# Side-chain changes in a minibinder for chorismate mutase

The target was chorismate mutase from Campylobacterota.

Target sequence: MEIDKCTTLEEARKKIDEVDEEIVKLIAKRNDYIKQIAHFKTSVDEVKAEERISDVISRVRQQAIDLGLSPNLINDLYVRMIDAMVESEIAEFNNAKSF

Starting binder: DEELSEEKLKKIAYLFSHIRAFMSRKEASGKPVSRKKIRFYIEVLENWDERLKKGKGSPEAKELRKEIRKFIKFLRKLEKALAASEAAAQ

The two are predicted to dock like this:
Amino acid sequence: MEIDKCTTLEEARKKIDEVDEEIVKLIAKRNDYIKQIAHFKTSVDEVKAEERISDVISRVRQQAIDLGLSPNLINDLYVRMIDAMVESEIAEFNNAKSF
Amino acid sequence: DEELSEEKLKKIAYLFSHIRAFMSRKEASGKPVSRKKIRFYIEVLENWDERLKKGKGSPEAKELRKEIRKFIKFLRKLEKALAASEAAAQ
């Protein structure tokens, strides 16, 4: 992964803003795919949901290691993101009165 | 109308599985769950149980309602236990 060396604070902040834009796009994409999973759900088996979350966490931890990022950091971020997305979907589902 | 009920059934089943996974993960890690979060989940699940009651009444819906009501009972017991523990710590 090639990282430009910044020479000013303003330059560094601009680069971070560009990265943040890409992160938000990818999160939105992930969220859209997660919404599709509900259409295929046919059981209430929490074991399968827990196993899937564990599999996802295991994969992103290894990806972090390969990229020189702390696997504990990405683990915490992904758990928080998954929980927040589920909470968001609960709120959205409960507020869909017009359908 | 039945199509909307089936779509909602699948969505409820999906979200419920994640509520259960969240609680299971907290138990395994020993991290506390706030009483406020527990009460929120109870309210959500009670709402879903009522909505499923109005639906088609398929075997899948009946089974989901059973699991939801069972989990509501579990959450209520947990909330009461936490309330008692907090009161004793005063």

Nothing was measured: all structures and effects on binding were computed.

1. The first mutant was Leu15Gln+Arg25Thr+Phe40Tyr. Binder Leu15 had rested against target Glu89, Ile90 and Phe93, Arg25 had paired with target Asp83, and Phe40 had touched target Ile90. Grafting these changes onto the starting baseline greatly loosened its predicted grip. No reliable complex emerged, perhaps because polar glutamine suited the hydrophobic patch poorly.

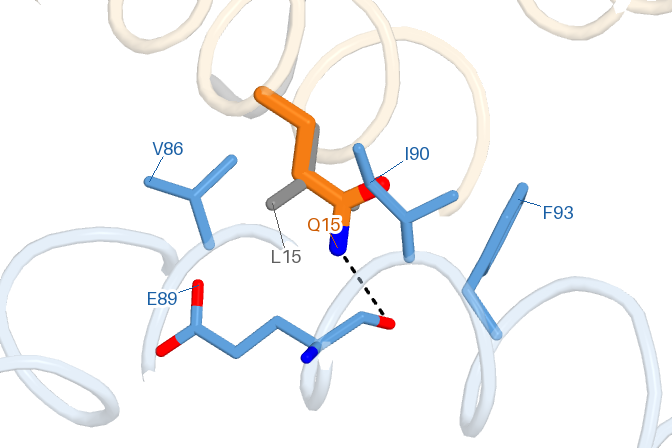
Leu15Gln near target Ile90 and Phe93, with the old side chain gray, the new orange and target residues blue. Only one of the repeated predictions is pictured each time, with dashes for its possible hydrogen bonds; the text goes by what most predictions agree on, which may be fewer bonds.

2. Glu7Ala+Phe22Asn+Lys37Asn+Leu64Lys replaced residues contacting target His39, Asp83, Glu87 and Val44, respectively. It was a predicted loss for binding. Asn22 only grazed target Asp83 and the others made no lasting contact, so several small losses probably added up.

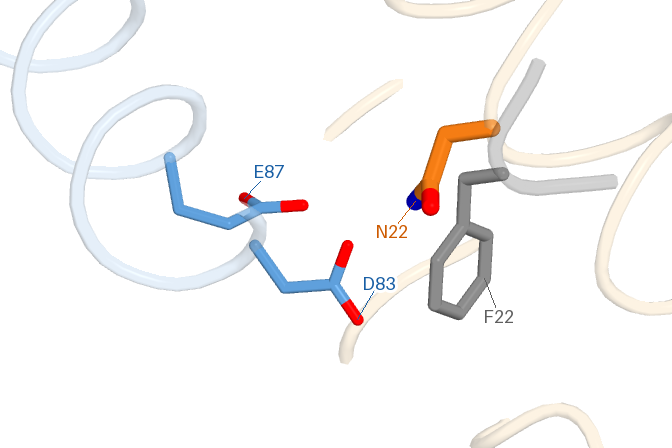
Phe22Asn beside target Asp83 and Glu87.

3. Glu7Ser+Phe16Trp+Ala21Lys altered the partners of target His39, Val44 and Glu50. Applied to the baseline, it disfavored modelled binding. Lys21 formed a salt bridge with target Glu50, but Ser7 and Trp16 held nothing steadily. Contacts shifted elsewhere too, suggesting a less favorable seating.

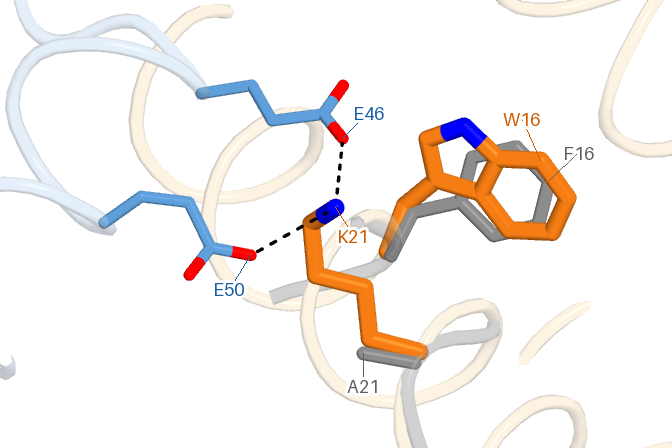
Ala21Lys+Phe16Trp near target Glu46 and Glu50, with the old binder overlaid on the new pose.

4. Next came Lys10Phe+Ser17Gly+Arg25Lys. Lys10 had hydrogen-bonded to the target's His39 backbone, Ser17 had brushed target Lys41, Glu46 and Ala49, and Arg25 had paired with target Asp83. The predicted grip loosened. Phe10 lay against target Thr42; losing the hydrogen bond and salt bridge may have hurt, as may helix-weakening glycine.

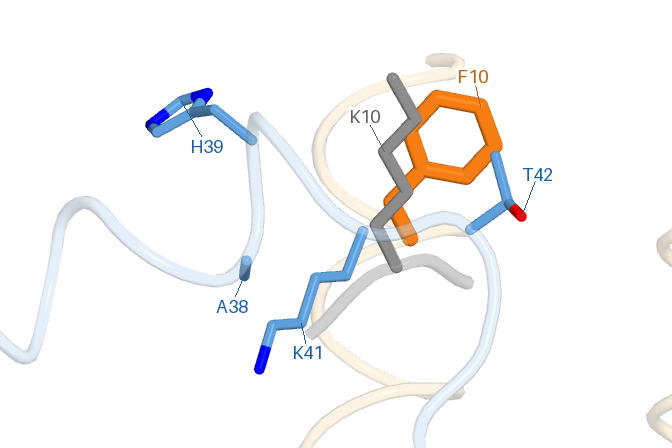
Lys10Phe near target His39 and Thr42.

5. Lys11Ile+Ala21His+Trp48Tyr replaced a lysine paired with target Glu89, an alanine against target Glu50, and a tryptophan spanning target Ile90, Phe93 and Asn94. It was a large predicted loss. The binder could not be placed reliably, leaving the responsible change unclear.

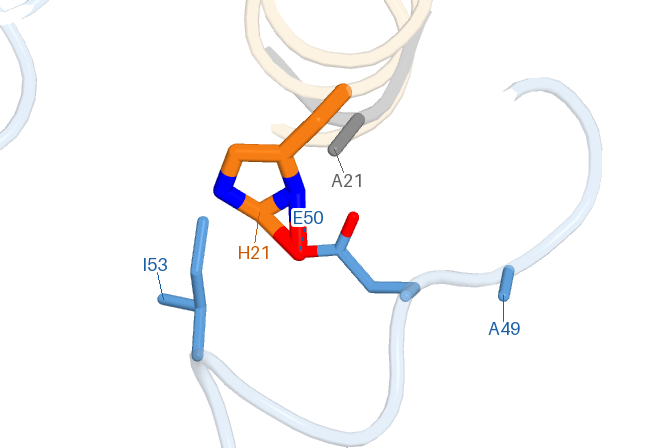
Ala21His near target Ala49, Glu50 and Ile53.

6. In Ser17Asp+Val44Ser+Arg51Lys, Ser17 had only skimmed the target, binder Val44 had touched target Ile90, and Arg51 had lacked a stable partner. Applied to the baseline, the changes favored predicted binding and were kept. Asp17 formed a salt bridge with target Lys41 and a hydrogen bond to the target's Ala49 backbone, while Ser44 bonded to target Asn94. These polar links plausibly supplied the gain.

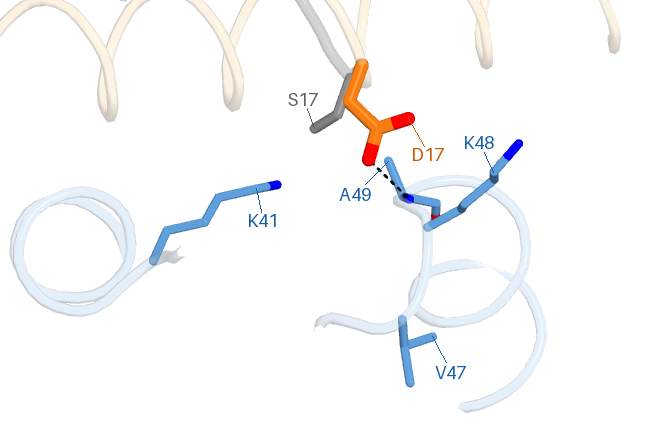
Ser17Asp near target Lys41, Lys48 and Ala49.

7. Trp48Ile removed the ring that had covered target Ile90 and Phe93 and hydrogen-bonded to target Asn94. Grafting it onto the new baseline loosened the computed grip. Of those partners, isoleucine kept only Phe93, and binder Ser44 also lost its hydrogen bond. Tryptophan's breadth and ring NH probably both mattered.

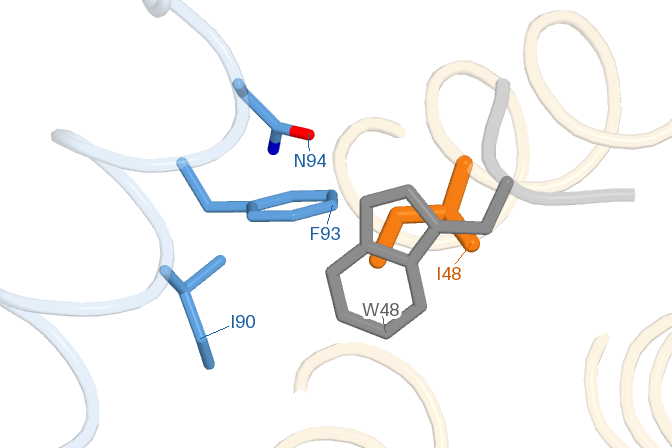
Trp48Ile beside target Ile90, Phe93 and Asn94.

8. Tyr14Leu+Asp17Gln+Ser44Arg replaced a tyrosine lying on target Ile37, Ala38 and Lys41, plus the polar partners of target Lys41 and Asn94. It was a large loss for modelled binding. Leu14 reached only target Ala38, Gln17 bonded to the backbone but made no salt bridge, and Arg44 lacked serine's hydrogen bond. Reduced packing and lost pairing likely combined.

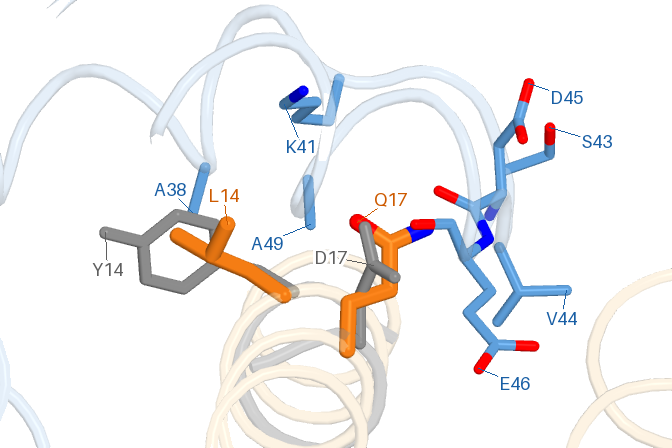
Asp17Gln+Tyr14Leu near target Ala38, Lys41 and Asp45.

9. In His18Leu+Ser24Arg+Asn47Leu+Ala83Lys, His18 had touched target Ala49, Ile53 and Val86, Ser24 and Asn47 had grazed target Glu50 and Asn94, and Ala83 had no partner. The set favored predicted binding and became the baseline. Leu18, Arg24 and Leu47 met target Val86, Glu46 and Asn94, respectively. Leucine may have suited nonpolar Val86 better than histidine, though no change was tested alone.

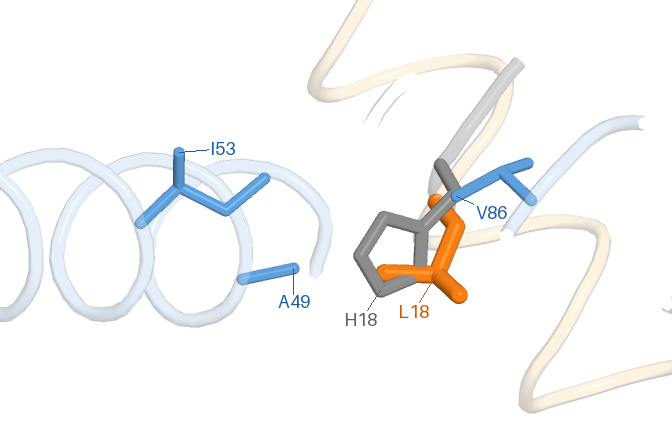
His18Leu near target Ala49, Ile53 and Val86.

10. Lys10Tyr+Arg20Tyr+Arg25Gln removed three positive residues, which had bonded to the target's His39 backbone, Glu46 and Ser54, respectively. The baseline's predicted grip weakened. Tyr10 lay along target residues 41–43, Tyr20 skimmed target Glu50, and Gln25 met target Val79. Such packing apparently could not replace polar bonds on a largely acidic surface.

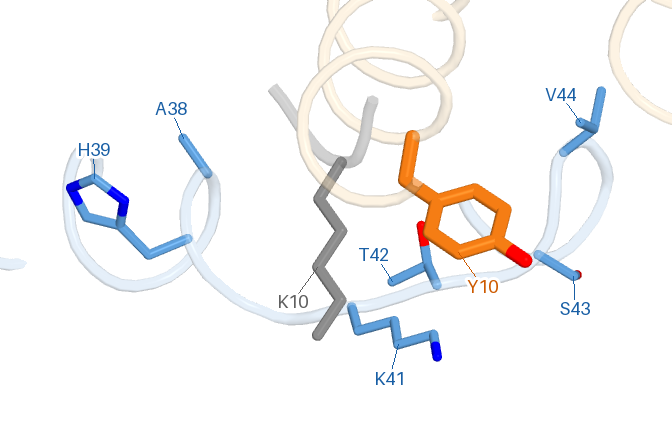
Lys10Tyr near target His39, Lys41 and Thr42.

11. In Asp17Ser+Arg20Lys+Arg24Ser+Lys62Arg, Asp17 had held target Lys41 and the backbone of target Asp45 and Glu46, both arginines had touched Glu46, and Lys62 had no partner. This was a predicted loss. Ser24 bonded to target Glu50, but Ser17 and Lys20 merely packed, so the missing salt bridges and backbone bonds were likely causes.

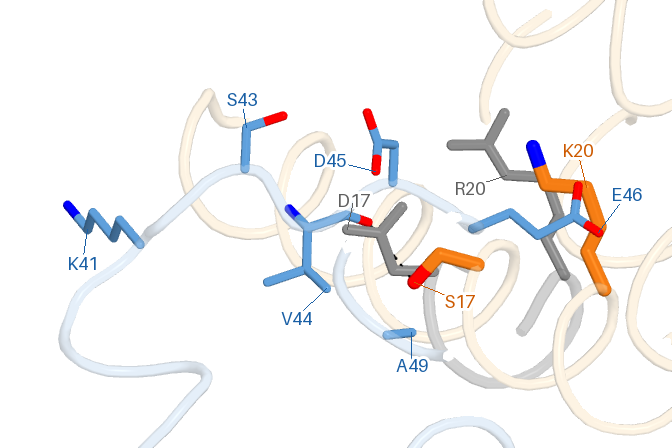
Asp17Ser+Arg20Lys near target Lys41, Asp45 and Glu46.

12. Lys11Asn+Tyr14Glu+Phe16Ile changed the partner of target Glu89, the ring over target Ile37, and a residue just reaching target Val44. Applied to the baseline, it disfavored computed binding. Glu14 formed salt bridges with target Lys41 and Arg52, which seemingly did not repay the lost ring packing and lost bridges to target Glu89 and Glu46.

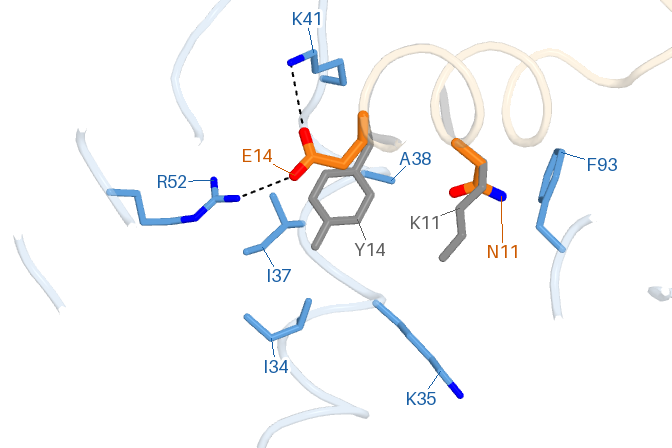
Tyr14Glu+Lys11Asn near target Ala38, Lys41 and Arg52.

13. In Lys10Leu+Ile12Ala+Arg25Val, Lys10 had bonded to target His39, Ile12 had touched target Phe93, and Arg25 had spanned target Glu50, Ile53 and Ser54. Grafting these on loosened the predicted grip. Ala12 kept its partner, but Leu10 made only glancing contact and Val25 retained just target Ile53. The missing hydrogen bonds probably contributed.

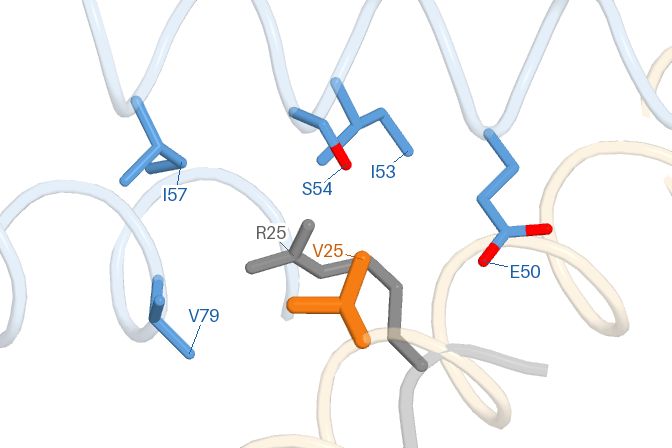
Arg25Val near target Glu50, Ile53 and Ser54.

14. Arg20Lys, alone this time, altered a salt bridge to target Glu46. It was a loss for predicted binding. Lysine kept the bridge, although binder Arg24 lost its contact with that glutamate. The contacts did not clearly explain the result.

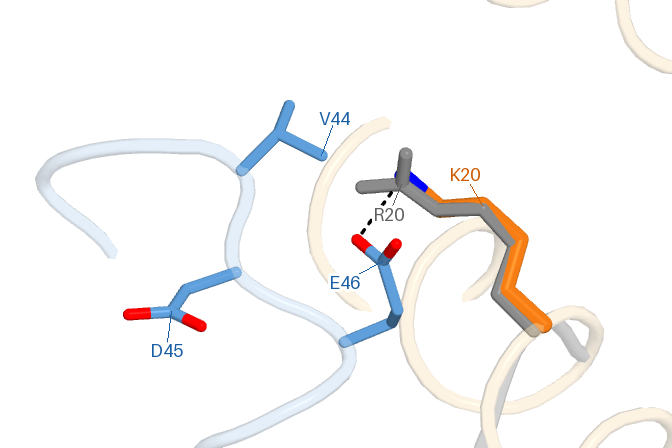
Arg20Lys near target Val44, Asp45 and Glu46.

15. Lys8Gln neutralized a residue resting on target Phe93. Applied to the baseline, it favored modelled binding and was carried forward. Gln8 kept that contact, and binder Leu4 reached target Phe99. A neutral side chain may have sat more comfortably by the target's C-terminal end.

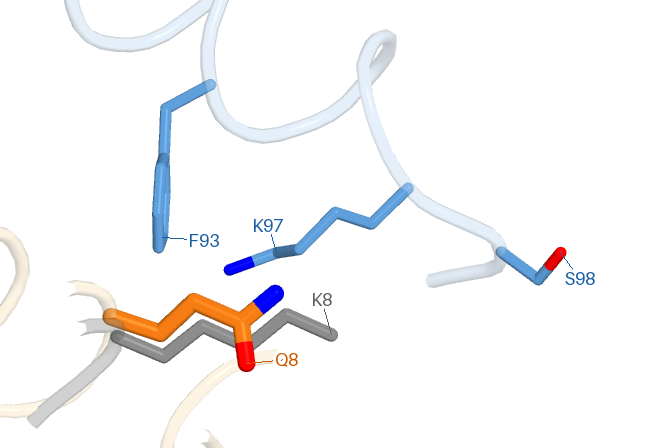
Lys8Gln near target Phe93, Lys97 and Ser98.

16. Arg20Glu+Ala21Leu+Phe22Asn+Ser44Arg replaced residues contacting target Glu46, Ala49, Glu50, Asp83 and Asn94. The expected grip loosened sharply, and no dependable complex was found. Glu20 may have repelled target Glu46, and Leu21 may have crowded the target helix.

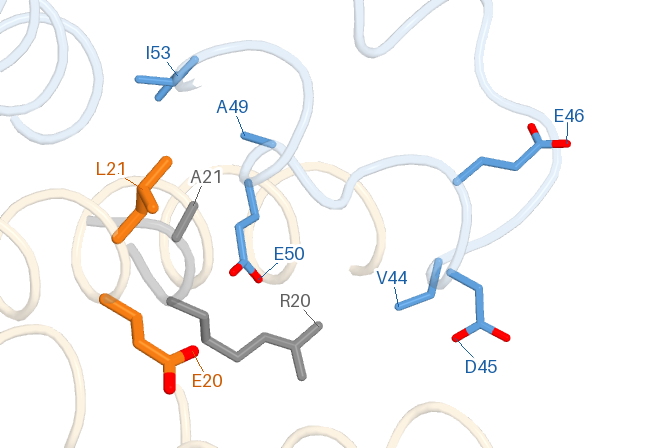
Ala21Leu+Arg20Glu near target Glu46, Ala49 and Glu50.

17. In Lys10Arg+Arg25Gln+Lys37His, the first two positions had hydrogen-bonded to target His39 and Ser54, and Lys37 had bridged target Asp83 and Glu87. The mutant was a predicted loss. Both hydrogen bonds disappeared, and mostly neutral His37 bonded only to target Glu87, probably a poor trade for two salt bridges.

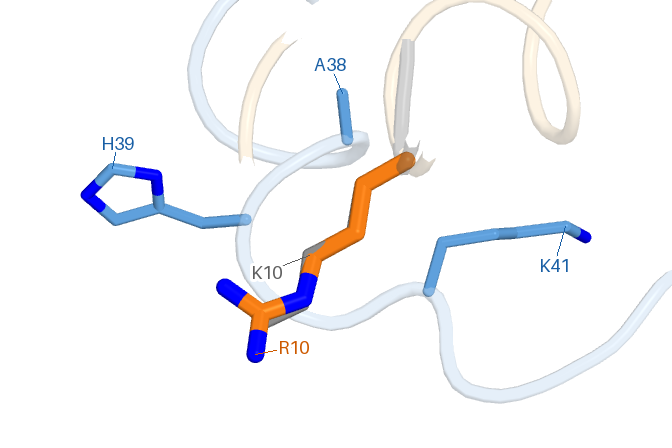
Lys10Arg near target Ala38, His39 and Lys41.

18. Asp17Ser+Arg20Lys+Phe22Ile+Glu43Arg changed the partners of target Lys41, Glu46 and Asp83, plus a glutamate without steady contacts. It disfavored predicted binding. Ile22 added target Val86, and new salt bridges formed to target Asp83, but losing Asp17's polar network and the bonds to target His39 may have outweighed them.

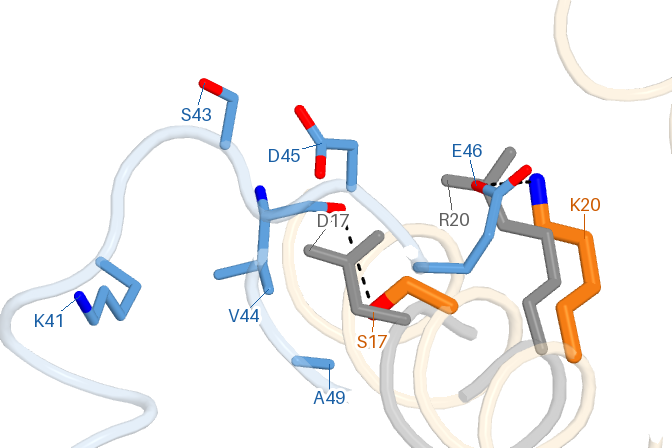
Asp17Ser+Arg20Lys beside target Lys41, Val44 and Glu46.

19. Gln8Glu put a negative charge on the residue touching target Phe93. Grafting it onto the baseline loosened the computed grip. That contact survived, while binder Ala13 lost target Lys41 and binder Lys37 lost its bridge to target Asp83. Since glutamine beat both lysine and glutamate, either charge may have been costly beside the aromatic ring.

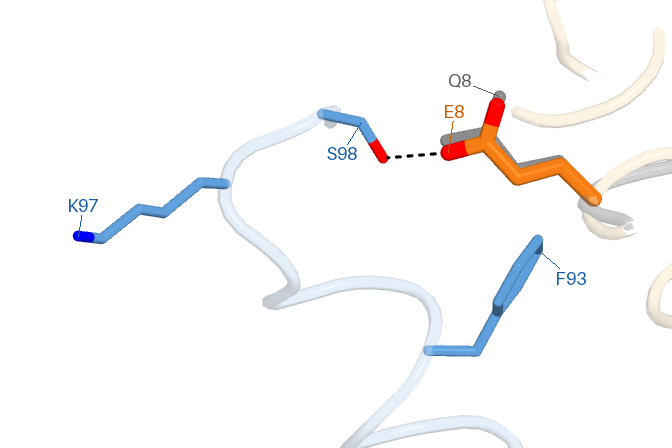
Gln8Glu near target Phe93, Lys97 and Ser98.

The best design was mutant 15, carrying Lys8Gln+Ser17Asp+His18Leu+Ser24Arg+Val44Ser+Asn47Leu+Arg51Lys+Ala83Lys. It was predicted to bind far better than the start, with a confidently modelled interface.

Final binder: DEELSEEQLKKIAYLFDLIRAFMRRKEASGKPVSRKKIRFYIESLELWDEKLKKGKGSPEAKELRKEIRKFIKFLRKLEKALKASEAAAQ

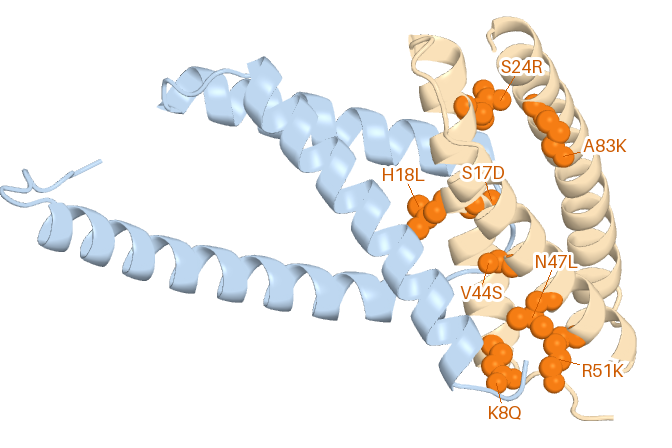
The final complex, with the target pale blue, the binder pale orange and changed side chains as orange spheres.

The predictions favored hydrophobic cover for target Val86, Ile90 and Phe93, supplied by binder residues including Leu15, Leu18, Phe40 and Trp48. Nearby, they favored binder Tyr14 and Asp17 against target Lys41 and its neighbors, Lys10 bonding to the target's His39 backbone, and small Ser44 bonding to target Asn94. Positive side chains at binder positions 11, 20, 24, 25 and 37 faced the target's acidic residues.

Single changes gave the firmest predicted preferences: tryptophan over isoleucine at binder position 48, arginine over lysine at 20, and neutral glutamine over lysine or glutamate at 8. Combined changes argued more tentatively against polarity at 15, bulk at 21 or 44, negative charge at 20, and giving up Asp17 or Arg25, even when new contacts appeared in exchange.